Substitutions in a minibinder against a Nocardia DUF4254 protein

The target is a DUF4254 domain-containing protein from Nocardia.

Target sequence: MTVQTADGPRSRFLPIEVGGVRPILPDWHELSAALRLQIGDRPGDHLVTQLARALAQLHHTRRAQPERAAEIDRRRGDIVTVIDGWVAKQLAPRHPRDRAAASLGGAVDRMAAAQILADHLLMTAENVAEQRVHVAWSRLAALANEWTDLVREVDARRTRPIERR

Starting binder, 90 residues: MSAIEKLKEILKKENRIEDSVEFIKEEAKKGLSIEEQLELIDEVLKKSSPKEQIEFAEKLLEEIRREGDESLDLLIPVIEEELKRAKEKQ

Folding the sequences together gives this model.
């Protein structure tokens, strides 16, 4: 009767059944929550999650105060730069051969814009079955797929050192 | 008083650039989020002439590198881009 296994809450130390490599970027679920302003406001949150929330807030302000568009676009650019710089630091041992590697910050910014537009359309539509609402959510789904692919690409590049010969 | 409100007061005084650099450095060391640090930087830049923007960016970069604080390293690319922009406006 020694079957009091230690597989209780303590044995759930692995958040995902993964063979050893953990993604360094938030998945779409976490990113989406930040874009909806549900998370990302605590110091312990992932940096990209925090900055995704900030981008969403800037897009919201841009819609509400269009006279500040130039200022807001500058601030969004700075956030994109921080995200891309952080990703580059995670990949530094690889010495990327090509600067055309997708801008992760740009991807997050596009998702923030799409989320805020979708929120706006949902709040102002007379009928949620309107074509514009469906298109907006379809765009979000497409961007979610793109993000998932980018995360996978970053992880692949991070785990495969490029030899300098 | 919030960090941005304190910065706005600093920007009214004669030694505004030097004091802004020191203020941002100290707030970052106290744990101000990267988002909030960027907001402070933007506030200085938008209330500054191109010459002042250059002075601010150069001094802030110097302080970041002198400190060796890795938490501030993420700001370097942003500040370098803003310095480049400010020099192009002169």
């Amino acid at each position: 009767m020694t079957v009091q296994t230690a597989d209780g809450p303590r044995s759930r130390f692995l958040p995902i059944e993964v063979g050893g490599v953990r993604p360094i970027l938030p998945d779409w679920h976490e990113l989406s929550a930040a874009l909806r302003l549900q998370i990302g406001d605590r110091p312990g949150d992932h940096l990209v999650t925090q900055l995704a929330r900030a981008l969403a807030q800037l897009h919201h302000t841009r819609r509400a105060q269009p006279e500040r568009a130039a200022e807001i676009d500058r601030r969004r650019g700075d956030i994109v730069t921080v995200i891309d710089g952080w990703v580059a630091k995670q990949l530094a041992p690889r010495h990327p051969r090509d600067r055309a590697a997708a801008s992760l910050g740009g991807a997050v910014d596009r998702m923030a814009a799409a989320q805020i537009l979708a929120d706006h359309l949902l709040m102002t539509a007379e009928n949620v079955a309107e074509q514009r609402v469906h298109v907006a959510w379809s765009r979000l789904a497409a961007l979610a797929n793109e993000w998932t692919d980018l995360v996978r690409e970053v992880d692949a590049r991070r785990t495969r050192p490029i030899e300098r010969r | 008083m919030s960090a941005i409100e304190k910065l706005k007061e600093i920007l009214k005084k004669e030694n505004r650039i030097e004091d802004s650099v020191e203020f941002i450095k100290e707030e970052a060391k106290k744990g101000l989020s990267i988002e909030e640090q960027l907001e402070l930087i933007d506030e200085v830049l938008k209330k500054s002439s191109p010459k002042e923007q250059i002075e601010f960016a150069e001094k802030l970069l110097e302080e970041i590198r002198r400190e060796g604080d890795e938490s501030l390293d993420l700001l370097i690319p942003v500040i370098e881009e803003e310095l480049k922009r400010a020099k192009e406006k002169q």

All structures here are computer models, and every effect on binding is predicted from them rather than measured.

Round 1. For the V78->W variant, predicted affinity falls sharply relative to the starting binder, which is the first parent sequence. The binder's V78, on helix 5, rests against target D78 and T81. With tryptophan there, the model cannot place the binder reliably, so there are no new contacts to compare. A plausible reading is that a compact valine fits this spot and a large indole ring does not.

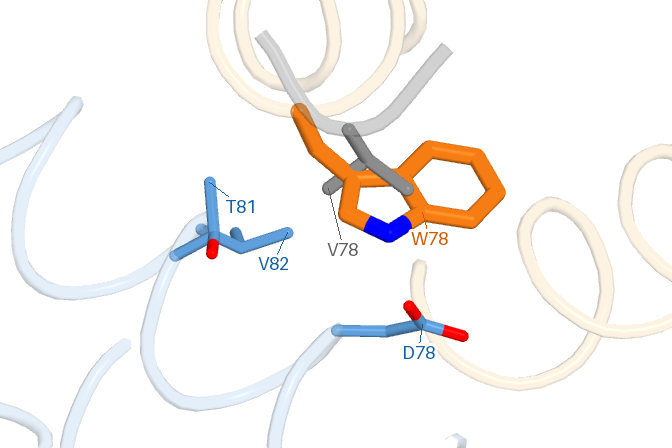
V78->W near target D78, T81 and V82, with the old side chain in gray, the new one in orange and target residues in blue. Here and below, any dashes link polar atoms that lie close in one sampled model; some don't hold up in repeat predictions, and the text doesn't count them.

Round 2. Engineered into the parent sequence, P77->S greatly loosens predicted binding. P77, also on helix 5, only grazes target T81, yet the serine variant has no trustworthy docked position. So light a contact hardly explains the loss. Proline restricts the backbone, and it may help shape this stretch of the binder so that its neighbors meet the target.

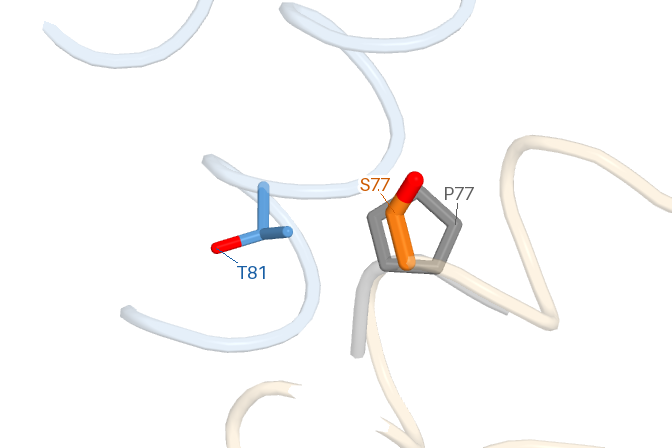
P77->S beside target T81, with the variant laid onto the parent's pose.

Round 3. Introducing L38->F decreases the binder's predicted affinity by a wide margin. L38 sits on helix 3 and nestles against target I79 and V82, both aliphatic. With phenylalanine, no dependable complex emerges. The ring is hydrophobic too, but it is larger and flatter than leucine, which suggests that shape matters at this patch.

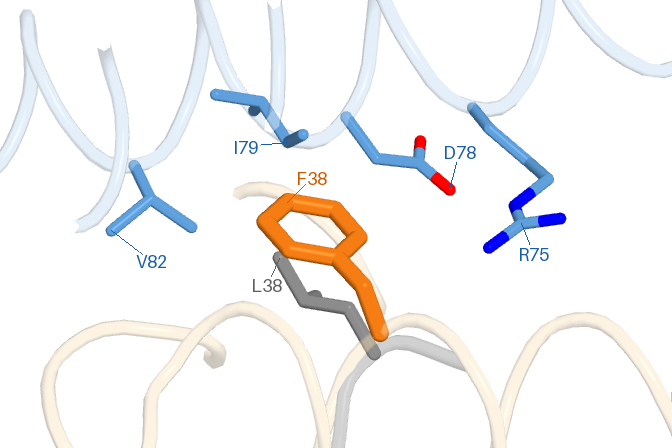
L38->F laid onto the parent's pose, with target R75, D78, I79 and V82.

Round 4. With L38->V, predicted affinity falls relative to the parent sequence. The binder adopts a different pose, in which V38 makes no consistent contact with the target. Valine is one carbon shorter than leucine and branches closer to the backbone, so it probably cannot reach target I79 and V82 in the same way. The parent keeps L38.

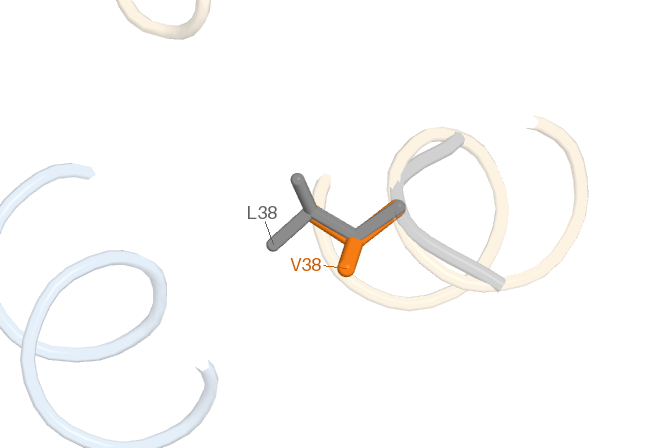
L38->V with the old binder laid onto the new pose, where no target residue is close enough to draw.

Round 5. The E39->L substitution roughly preserves predicted binding. On helix 3, the binder's E39 only brushes target R75, and leucine does the same. Trading a charge for a hydrophobic group apparently matters little when the side chain is so lightly engaged. With no clear gain, E39 stays.

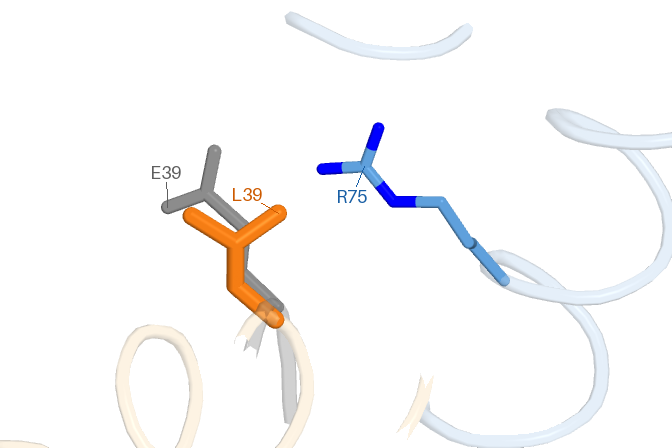
E39->L next to target R75.

Round 6. Introducing E81->R increases the binder's predicted affinity. E81, on helix 5, has no regular partner on the target, whereas R81 forms a salt bridge with target D78 and a hydrogen bond to target T81. Arginine is long, positive and a good hydrogen bond donor, which likely suits an acid with a hydroxyl nearby. The pose also shifts: binder L74 picks up target L47 as binder I34 lets go of it, and binder K46 loses its salt bridge with target E71. The gain may therefore reflect both the new bonds and the reseating. R81 becomes part of the parent sequence.

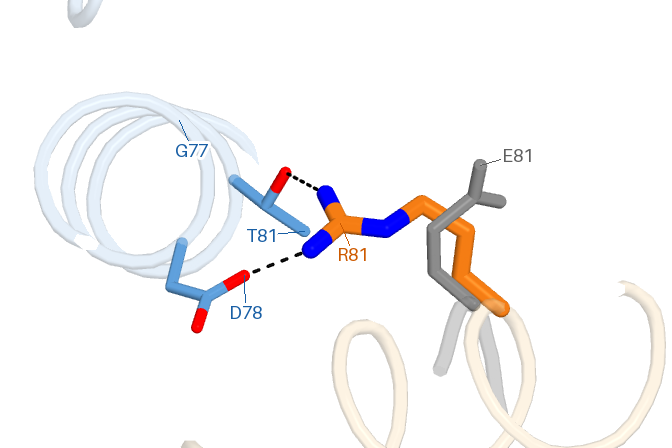
E81->R with target G77, D78 and T81.

Round 7. For the D73->E variant, predicted affinity stays about level with the parent sequence. In the starting binder, D73 on helix 5 forms a salt bridge with target K89, but in the current parent it makes only glancing contact. The longer glutamate gets no better hold on that lysine. Elsewhere, binder L38 loses contact with target I79, at no evident overall cost. D73 is retained.

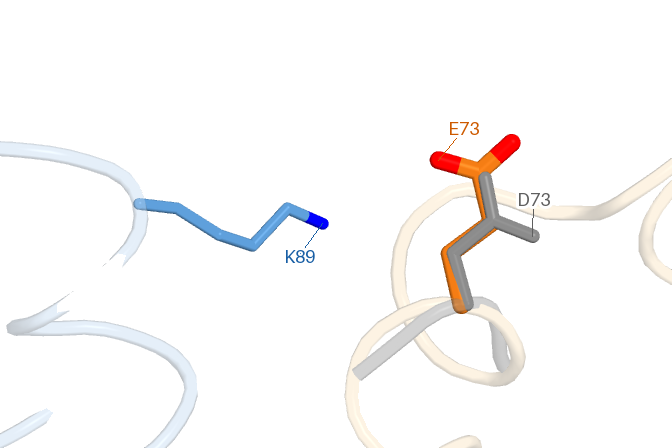
D73->E near target K89.

Round 8. Engineered into the parent sequence, D42->E leaves predicted binding much as it was. D42, on helix 3, forms a salt bridge with target R74 while lying near the like-charged target E71. E42 instead leans on target R75 and pairs with its charge, but comes close to target D78. Meanwhile binder I34 gains contact with target V82, binder E82 pairs with target R74, and binder R85 approaches that same arginine unfavorably. On a surface of mixed charge, the attractions and repulsions seem to cancel. The parent keeps D42.

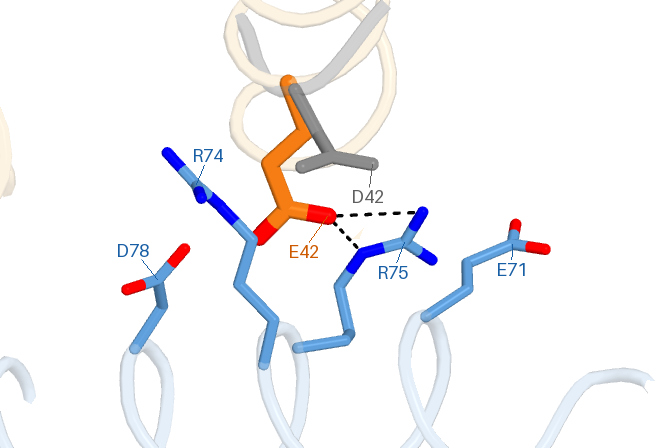
D42->E among target E71, R74, R75 and D78.

Round 9. Introducing E35->K decreases predicted affinity. E35, on helix 3, lies against target A54 and forms a salt bridge with target R75. Lysine keeps the A54 contact but cannot pair with an arginine, and a positive charge may be unwelcome there. Other contacts rearrange too: binder I34 trades target L51 for L47, binder L38 loses target D78, and binder L74 loses target L47. Binder K46 regains its salt bridge with target E71 but also nears target R68. The substitution is dropped.

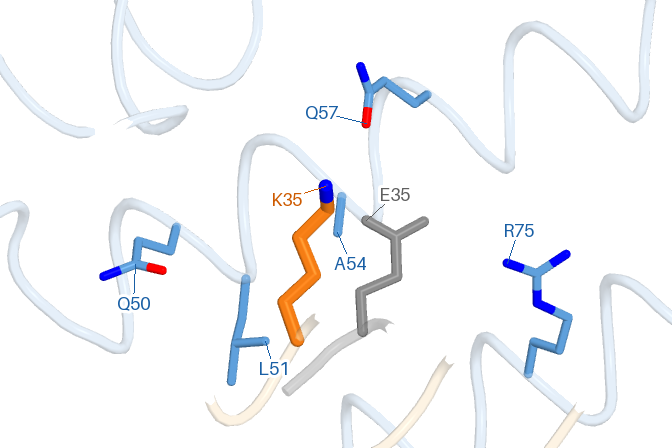
E35->K with target Q50, L51, A54, Q57 and R75.

Round 10. With L74->I, predicted affinity falls relative to the parent sequence. L74, on helix 5, sits against the hydrophobic target residues L47 and W86. Isoleucine keeps both and adds target V82, so the contacts do not account for the decline. Its branch next to the backbone may suit the helix or the local fit less well. Touching more of the target does not guarantee a better prediction, and L74 stays.

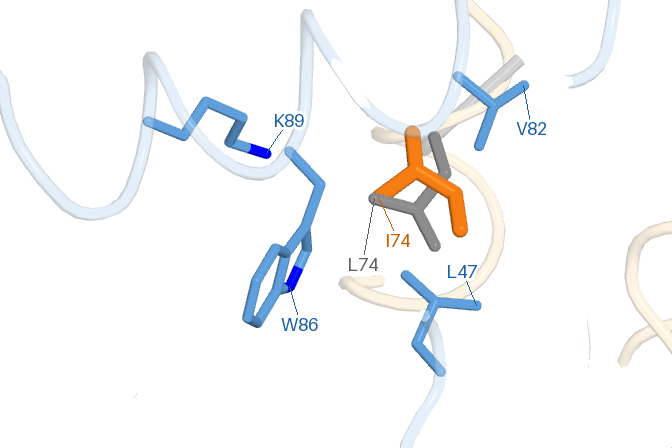
L74->I with target L47, V82, W86 and K89.

Round 11. The V78->Q substitution severely loosens predicted binding. Valine's contacts with target D78 and T81 give way to a complex the model cannot settle on. Glutamine might look like a reasonable partner for an acid and a threonine, but it fares like tryptophan in round 1. Since one replacement is polar and the other aromatic, and both exceed valine in size, limited room is the simplest inference.

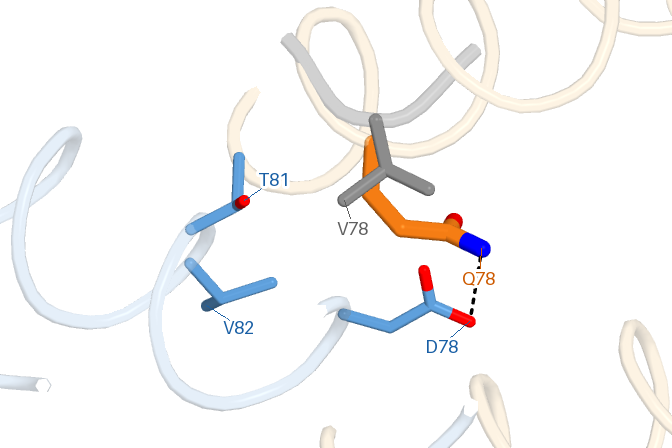
V78->Q beside target D78, T81 and V82.

Round 12. Introducing L38->T greatly decreases predicted affinity. In the current parent, L38 contacts target D78, I79 and V82. Threonine keeps only D78, giving up the hydrophobic partners, and binder D42 also loses its salt bridge with target R74. Threonine is short like valine and polar as well, so it probably lacks both the reach and the nonpolar surface this patch calls for.

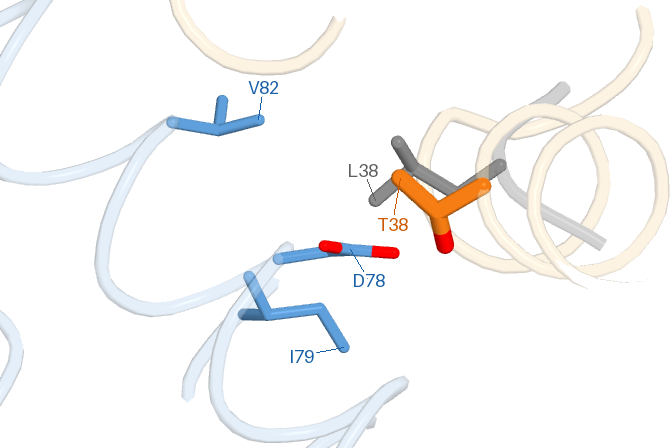
L38->T with target D78, I79 and V82.

Round 13. For the E70->I variant, predicted affinity drops steeply relative to the parent sequence. The binder's E70, on helix 5, lies against F13 near the target's N terminus. A hydrophobic residue might seem a natural match for that ring, but I70 loses the contact and merely skims target R10. Glutamate's longer, more flexible side chain may be what reaches F13, though this one change in contacts does not readily explain so large a drop. E70 is retained.

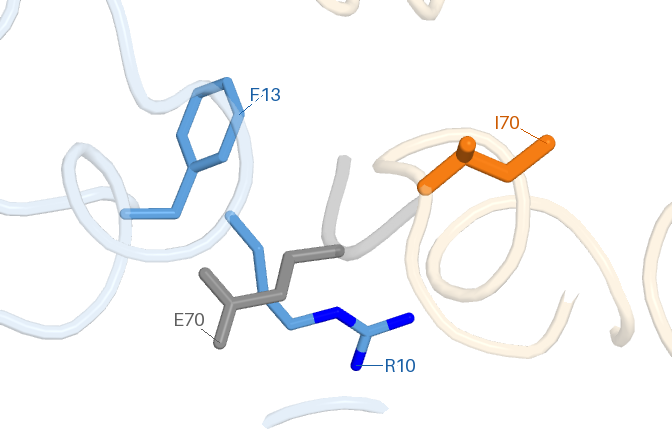
E70->I near target R10 and F13.

Round 14. Engineered into the parent sequence, E35->D tightens predicted binding. Aspartate keeps the contact with target A54 but gives up glutamate's salt bridge to target R75, so the contacts offer no direct explanation. Lysine loses the same salt bridge in round 9 with the opposite result, which argues that this bond is not what decides the position. Perhaps a short side chain fits better beside A54, while a negative charge still suits the neighborhood of R75. D35 joins R81 in the parent sequence.

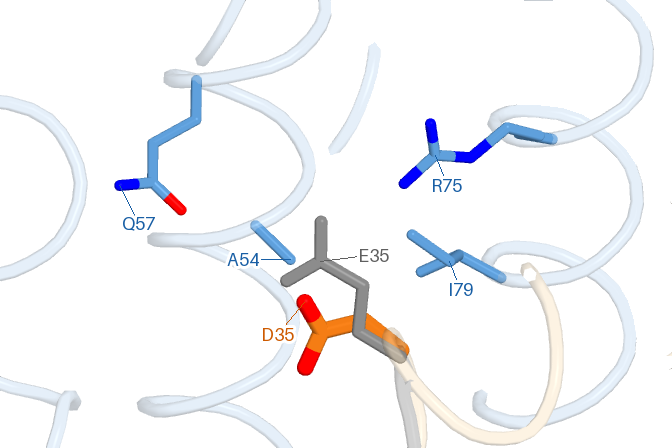
E35->D with target A54, Q57, R75 and I79.

Round 15. Introducing K51->E leaves the binder's predicted affinity essentially unchanged. Position 51 is on the binder's helix 4, and neither lysine nor glutamate makes lasting contact with the target from there. Even a charge reversal appears to matter little away from the interface. K51 stays.

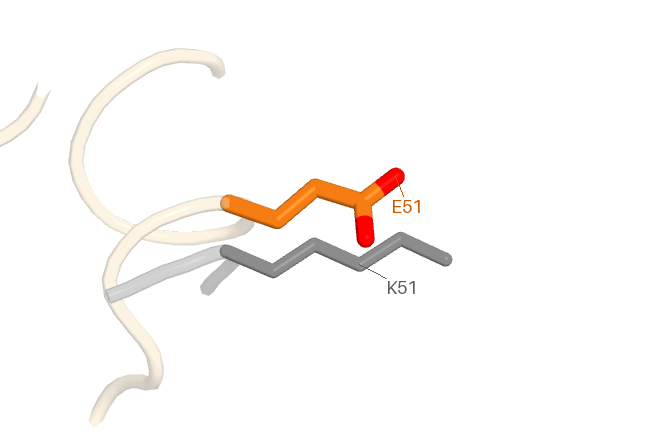
K51->E, with no target residue near enough to draw.

Round 16. With L38->R, predicted affinity falls far below that of the parent sequence. Leucine's contacts with target D78, I79 and V82 are replaced by no reliable binding mode. Although target D78 offers an opposite charge, arginine would bring a long, charged side chain onto a hydrophobic patch close to target R74 and R75. Taken with phenylalanine, valine and threonine, this suggests the site needs both leucine's shape and its nonpolar character.

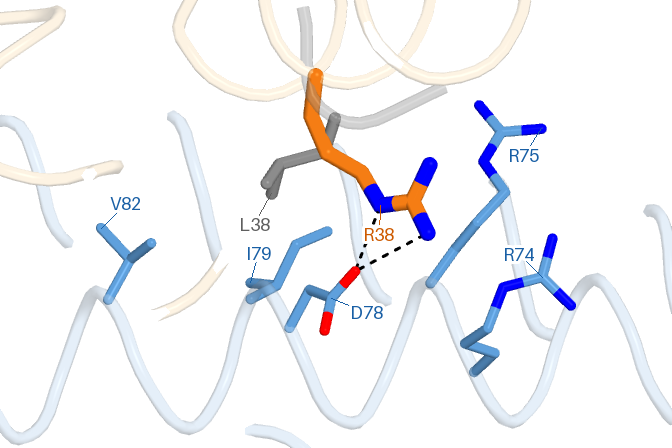
L38->R among target R74, R75, D78, I79 and V82.

The best design overall is the starting binder with E35->D + E81->R. Its predicted binding is far better than that of the start, and its interface is modelled with confidence.

Final sequence: MSAIEKLKEILKKENRIEDSVEFIKEEAKKGLSIDEQLELIDEVLKKSSPKEQIEFAEKLLEEIRREGDESLDLLIPVIERELKRAKEKQ

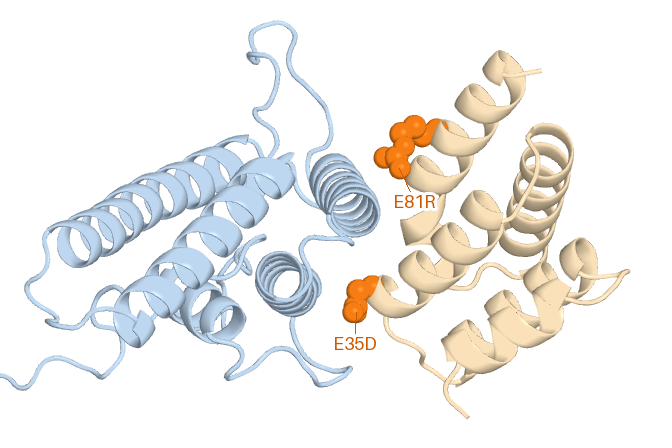
The final complex, with the target in pale blue, the binder in pale orange and the side chains that differ from the start as orange spheres.

Against this target, the predictions favor a closely fitted aliphatic center on binder helices 3 and 5. Leucine at 38 covers target D78, I79 and V82, leucine at 74 meets target L47 and W86, and a compact valine at 78 rests on target D78 and T81. I34, which is never substituted, adds contact with target L51 and V82. Proline at 77 and glutamate at 70 are also worth keeping, although their contacts do not fully explain why.

Around that center, the predictions favor arginine at binder position 81, where it bonds to target D78 and T81, and a short acid at 35, beside target A54. In the final model, binder E39, D42 and K46 also form salt bridges with target R75, R74 and E71, respectively. The substitutions tried at 39, 42 and 73, and at 51 away from the interface, make little predicted difference.

The changes to avoid, by these predictions, are aromatic, shorter or polar side chains at binder position 38, larger ones at 78, isoleucine at 70 or 74, serine at 77 and lysine at 35.